# A three-helix minibinder against protoporphyrinogen IX dehydrogenase

The binder covered a largely hydrophobic helix face and the neighbouring loops on protoporphyrinogen IX dehydrogenase from Clostridia. All structures and binding effects were computed, not measured.

Target: MRNLILYATKHGCTKKCAAILSQKLDGEVDLFDLKEIKGVNYDQYDKVIIGGSIYAGRIQKEVSRFCIENIDKLKEKKLGLFICCMNESIKETQINTSFPEELLNSAVVKDSFGGEFNFDHMNFMEKTIVKMISKSDPNLPKVDGKENISKLSEDSINKFAEKINKA

Starting binder, 69 residues: GPIDEDRAEALLMEAFDNAPPENKAEAVVQAITDLFEERAAQGVTEEEAEEDEVEKQEMKAFAREMLGQ

In silico complex, binder last:
């Protein structure tokens, strides 16, 4: 059993999710950052997982481009699709707009793993908007702009891995 | 001149606080628009205007992503 995880990330969250997922998959797992490679020979993999972070309403362009350019071959694989997206209320819309419909329909699993805020990498407007989130959502920790916030769902990653392993 | 961060934070938060829940995302989007239009009205170079437009559109989209649509 050989698994391939392809990812692109803005601030590191998707890379972290890919690493966690790789530890939960049966068999061998290879991970590649789509920002660092020009092509992937995925003929030798039984299962292909593709993930990207959402920023400003869009998945990382390297993910979008790879999916579009490889639709026909990816449809033939046991395919997993994931996003990292902090806003739970829009996660279904973000999943459905981030990947070609053909891949969404053929995937054995698709999900959002949640997200993280890394304040060291945010400008003042981004930080201000994130502070608004804590005021709007009582389930989020209070945001003071000093500590990073993680809302990654290991339960979602576990369930995703189970579906990949059974496929 | 550059956007005063303390004033901008206050204006953005005021727009958010004063809007009803269903309008908060668009209230913040409008406040972002107003801040960049105010800066443009004070005079900016052509290069600054191009950079501002990119940043403005990105921050509006970020606000919609984070606060709903």
């Amino acid at each position: 059993m050989r698994n391939l995880i392809l990812y692109a990330t803005k601030h590191g969250c998707t890379k972290k999710c890919a690493a966690i997922l790789s530890q939960k998959l049966d068999g061998e797992v290879d991970l590649f950052d789509l920002k660092e490679i020009k092509g992937v020979n995925y003929d030798q993999y039984d299962k292909v997982i593709i993930g990207g972070s959402i920023y400003a309403g869009r998945i990382q362009k390297e993910v979008s481009r790879f999916c579009i350019e490889n639709i026909d071959k990816l449809k033939e694989k046991k395919l997993g699709l994931f996003i990292c997206c902090m806003n739970e209320s829009i996660k279904e819309t973000q999943i459905n707009t981030s990947f070609p419909e053909e891949l969404l329909n053929s995937a054995v699993v698709k999900d959002s793993f949640g997200g993280e805020f890394n304040f060291d990498h945010m400008n003042f407007m981004e930080k201000t908007i994130v502070k608004m989130i804590s005021k709007s959502d009582p389930n989020l920790p209070k945001v003071d702009g000093k500590e990073n916030i993680s809302k990654l769902s290991e339960d979602s990653i576990n369930k995703f891995a189970e579906k990949i392993n059974k496929a | 001149g550059p956007i005063d961060e303390d004033r901008a934070e206050a204006l953005l938060m005021e727009a958010f606080d004063n809007a009803p829940p269903e309008n908060k995302a668009e209230a913040v989007v409008q406040a972002i628009t107003d801040l960049f239009e105010e800066r443009a009205a004070q005079g900016v170079t052509e290069e600054e205007a191009e950079e501002d437009e990119v940043e403005k559109q990105e921050m509006k989209a970020f606000a919609r992503e984070m606060l709903g649509q």

The target helix ran from F124 to S136, with loops around Y55 and N87 alongside. The binder's first helix lay along it, the second touched it, and the third reached across to the loops. Each variant was compared with the working design, the best one up to that point.

## 1. E58→W and A61→M

The predicted effect of these third-helix swaps on binding was a large reduction, so the starting binder remained the working design. W58 reached target H11, F117 and E126, but M61 lost alanine's contact with target A56. Binder F62 and E65 also lost contacts around target I54 to A56, suggesting that the added bulk unseated the helix there.

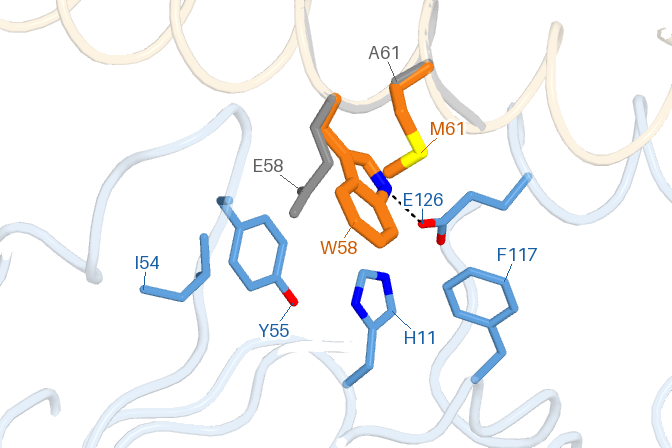
E58→W and A61→M near target H11, Y55, F117 and E126, with the old binder overlaid on the new pose (old side chains gray, new orange, target residues blue). Each close-up shows one of several predicted models, with close polar atoms joined by dashes; the description keeps to bonds found in a majority of the models.

## 2. M13→L and E65→Q

With these swaps in place, predicted binding was weaker, and neither was kept. In the first helix, L13 traded target K135 for T128 while retaining M132. Q65 preserved glutamate's hydrogen bonds to the backbone of target A56 and G57 but lost its packing against I54 and G57. A neutral amide may suit that loop less well than a carboxylate.

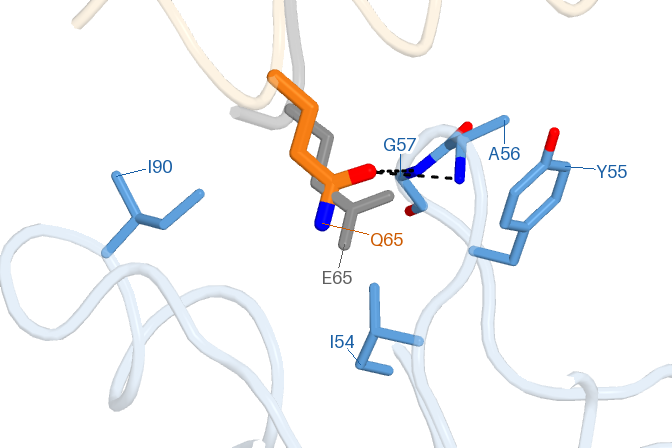
E65→Q beside target I54, A56 and G57.

## 3. P20→E and E55→Y

In this binder, the pair boosted predicted binding, and the variant became the working design. Loop position 20 stayed clear of the target. At binder position 55, glutamate had only grazed target N123, whereas tyrosine hydrogen-bonded to it and lay against both N123 and M125, a natural fit for a ring with a polar tip. Binder I3 also gained target F124, while L12 and I32 closed around M125.

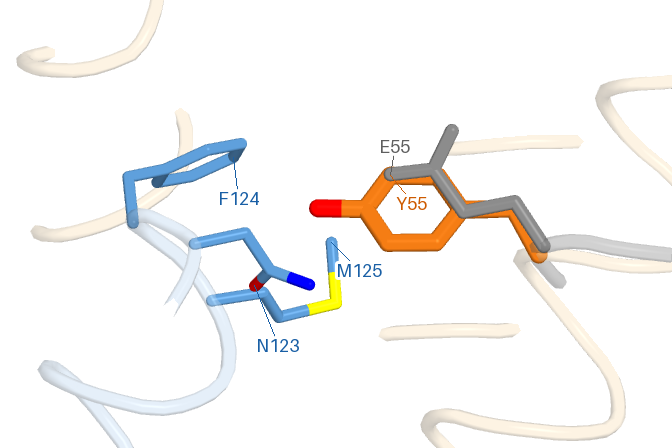
E55→Y beside target N123, F124 and M125.

## 4. E9→Q and M59→R

The modelled effect was a steep drop in binding, and both swaps were discarded. Q9 moved to target F124, giving up T128 and a salt bridge to K131. R59 gained a salt bridge to target E126 and a hydrogen bond to target Y55, yet binder L12 and I32 lost target M125. A charge beside that hydrophobic cluster may have cost more than it returned.

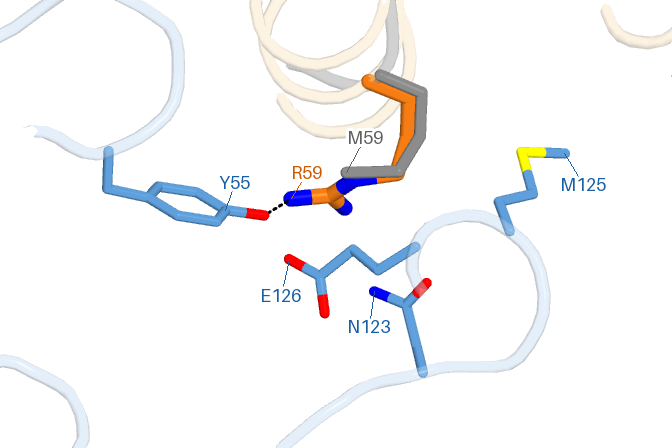
M59→R among target Y55, M125 and E126.

## 5. A8→G and Y55→E

This variant was predicted to bind more weakly and was set aside. Glycine removed the first-helix methyl group that had rested against target F124. Restoring glutamate at position 55 undid the hydrogen bond to target N123 and the contact with M125. That supported a role for the tyrosine, although glycine, a poor helix former, could share the blame.

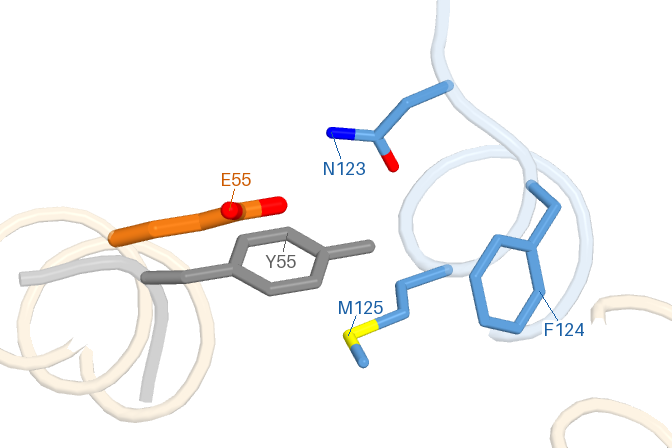
Y55→E beside target N123 and M125.

## 6. E58→D and E65→L

These swaps sharply reduced predicted binding, leaving the working design unchanged. D58 still touched target Y55, but L65 merely brushed A56, G57 and I90 of the target. Leucine's side chain cannot accept hydrogen bonds, so losing glutamate's hold on the loop backbone was the likelier cause.

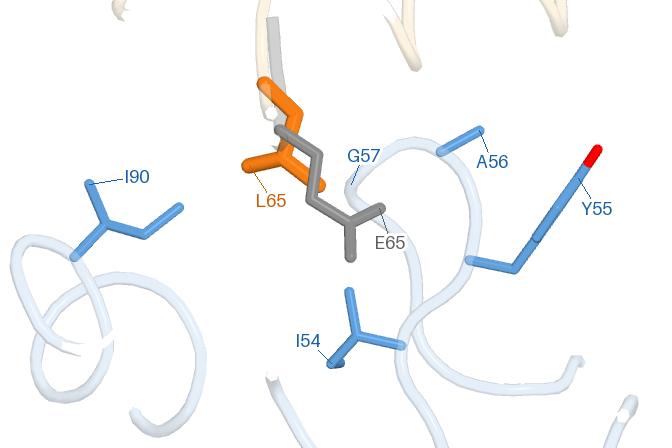
E65→L beside target A56, G57 and I90.

## 7. L12→H and A63→L

The computed effect on binding was a large reduction, and the variant, which had no reliable docked arrangement, was dropped. In the first helix, L12 had nestled against target M125 and T128, while A63 in the third had touched target I129. A polar ring at one site or extra bulk at the other could have disrupted this greasy centre.

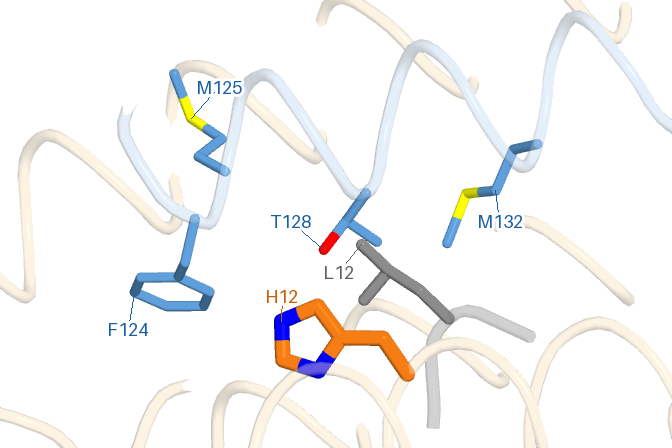
L12→H with target M125, T128 and M132.

## 8. E58→Y and Q69→L

With this pair, expected binding was much weaker, so neither was retained. Y58 hydrogen-bonded to target E126, but both it and binder F62 lost target Y55. The terminal L69 made no lasting contact where glutamine had skimmed target S89 and I90. As with tryptophan, a new bond from position 58 came with poorer seating of F62.

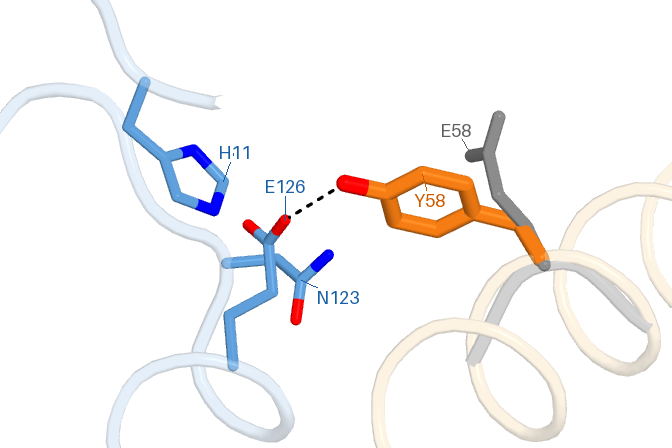
E58→Y near target H11, N123 and E126, with the old binder overlaid on the new pose.

## 9. M13→E and V54→E

Together these swaps improved predicted binding and were carried forward. E13 only grazed target M132 and K135, where methionine had made firm contact, and position 54 in the third helix remained off the interface. The contacts did not explain the gain, though added negative charge near target K131 and K135 may have helped.

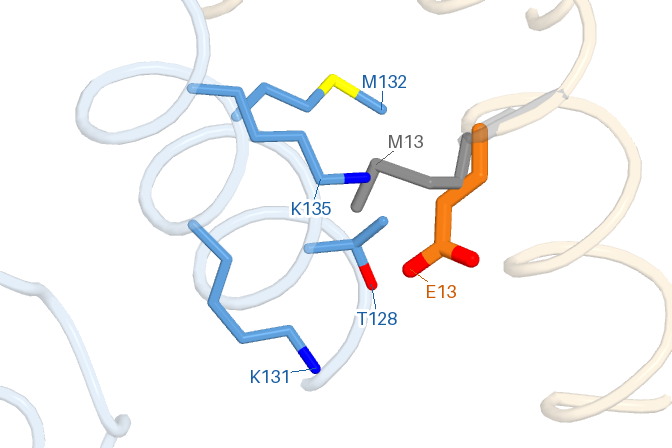
M13→E near target K131, M132 and K135.

## 10. I3→V and E5→Q

The predicted effect was an improvement in binding, and this became the working design. Both residues, near the binder's N terminus, still touched target F124, while binder V28 and L67 slipped away from target M132. A neutral glutamine may sit more comfortably against the aromatic ring, but no new contact accounted for the result.

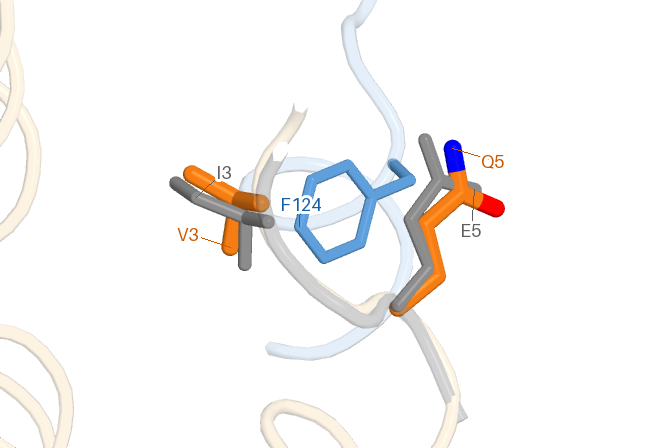
I3→V and E5→Q around target F124.

## 11. L12→P and L35→F

With these in place, modelled binding was far weaker, and the variant was rejected. F35, in the second helix, reached target M125 more fully than leucine had. P12, however, kept only a glancing touch on target M132, where leucine had spanned M125, T128 and M132. Proline probably both emptied that hydrophobic site and distorted the first helix.

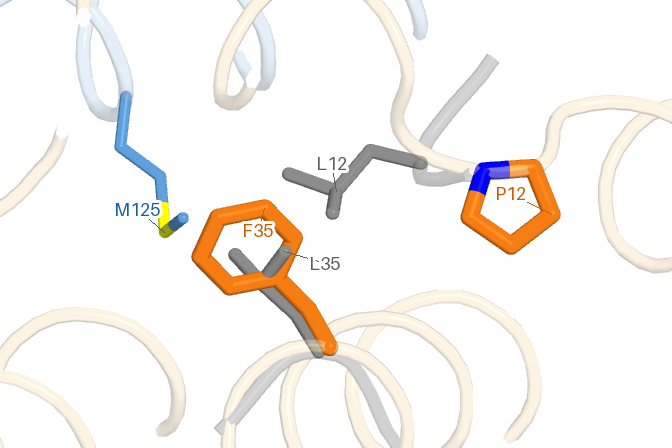
L12→P and L35→F around target M125, with the old binder overlaid on the new pose.

## 12. A61→F and A63→S

These swaps greatly reduced predicted binding and were not kept. S63, like alanine, just brushed target I129. F61 extended from target A56 to G57, but binder E65 lost target I54 and its hydrogen bond to A56, and binder M66 lost its backbone bond to target N87. The ring seemed to wedge the third helix away from the loops.

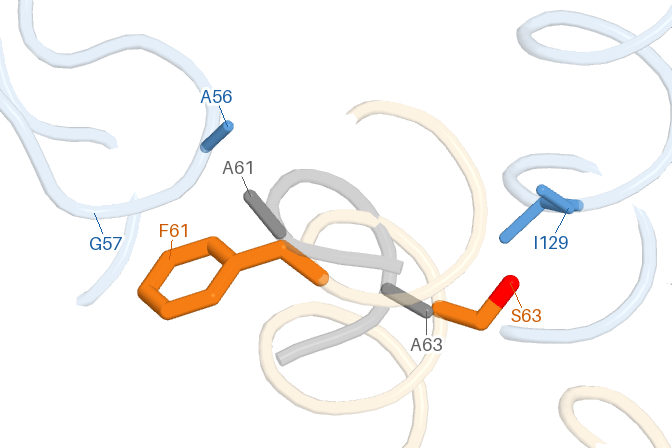
A61→F and A63→S with target A56, G57 and I129.

## 13. V28→R and Y55→K

The computed effect was a large loss of binding, so the working design stood. R28, in the second helix, found a hydrogen bond to target S136. K55 scarcely reached target N123 and lost M125, as did binder F36. Binder E9 and E13 gained salt bridges while D17 lost one. Like glutamate, lysine appeared a poor substitute for the tyrosine ring.

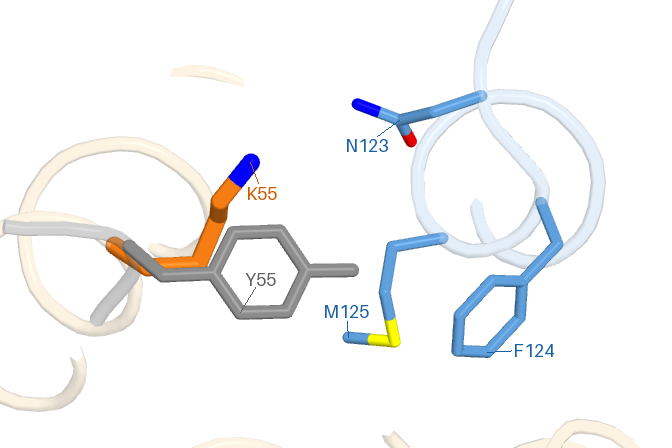
Y55→K beside target N123 and M125.

## 14. E9→D and L12→K

This variant was predicted to bind far more weakly and was discarded; its placement was too uncertain to read contacts from. By then, E9 had only a light touch on target T128, whereas L12 sat between target M125 and M132. Putting a charge in that hydrophobic site was the more plausible cause.

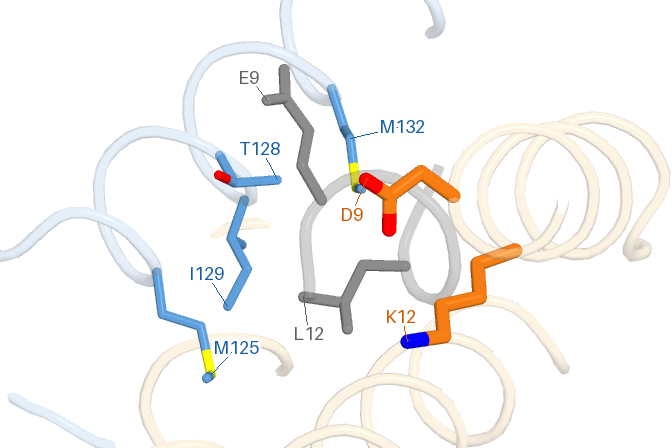
E9→D and L12→K near target M125, T128 and M132, with the variant overlaid on the earlier design's pose.

## 15. Q5→I and A61→T

The pair cut predicted binding sharply, and neither swap was adopted. I5 still met target F124, and T61 still met target A56. However, binder E58 lost target Y55, binder E65 lost target I54, and the binder's own Y55 lost target M125. Even threonine's small branch may have been too much at position 61.

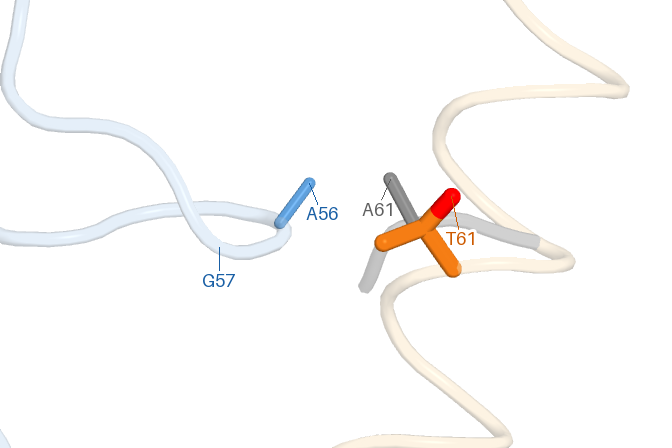
A61→T beside target A56 and G57.

## 16. V28→A and F62→M

The predicted effect on binding was a large reduction, with no dependable pose, and the variant was dropped. V28 had only skimmed target M132, but F62 had bridged target Y55, E126, I129 and V130. Flexible methionine probably could not replace that broad ring, although shrinking V28 may also have loosened the binder's core.

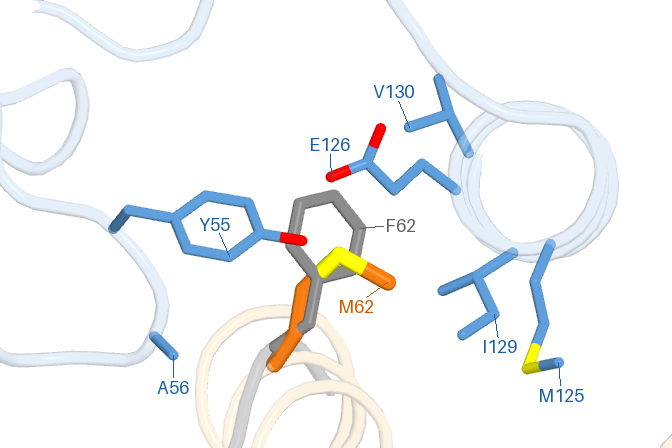
F62→M with target Y55, E126, I129 and V130.

## The final design

Variant 10 was the best overall, with a confidently modelled interface and much stronger predicted binding than the start. It carried I3→V, E5→Q, M13→E, P20→E, V54→E and E55→Y.

Final binder: GPVDQDRAEALLEEAFDNAEPENKAEAVVQAITDLFEERAAQGVTEEEAEEDEEYKQEMKAFAREMLGQ

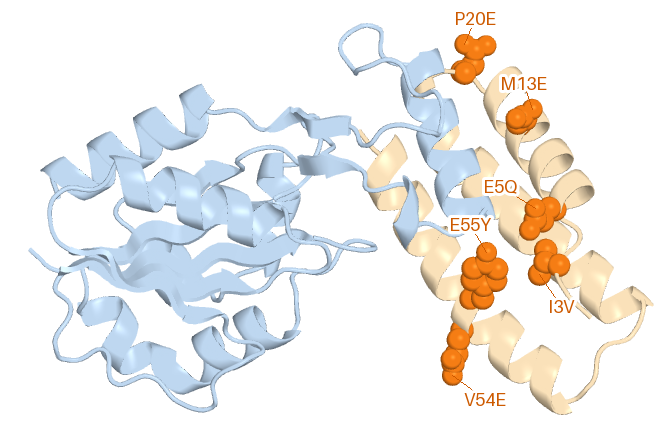
The final complex, with the target pale blue, the binder pale orange and side chains that differ from the start as orange spheres.

## What this target wants

Because swaps came in pairs, preferences at single positions are inferences. The predictions favored hydrophobic coverage of the target helix, with leucine at binder position 12 across target M125, T128 and M132, and phenylalanine at 62 between that helix and target Y55. Binder I32, F36 and M59 surrounded target M125, F16 covered M132, and M66 met F117, I129 and I133. Small or neutral residues at binder positions 3, 5 and 8 cradled target F124.

At the edges, the models favored specific polar contacts: tyrosine at binder position 55 for target N123, and glutamate at 65 for the backbone of target A56 and G57. Binder D17, never varied, paired with target K135.

The predictions disfavored anything tried in place of alanine at binder position 61, large rings at 58, and polar residues or proline at 12. New hydrogen bonds and salt bridges did not rescue variants that loosened the packing around target M125 or the hold on the neighbouring loops.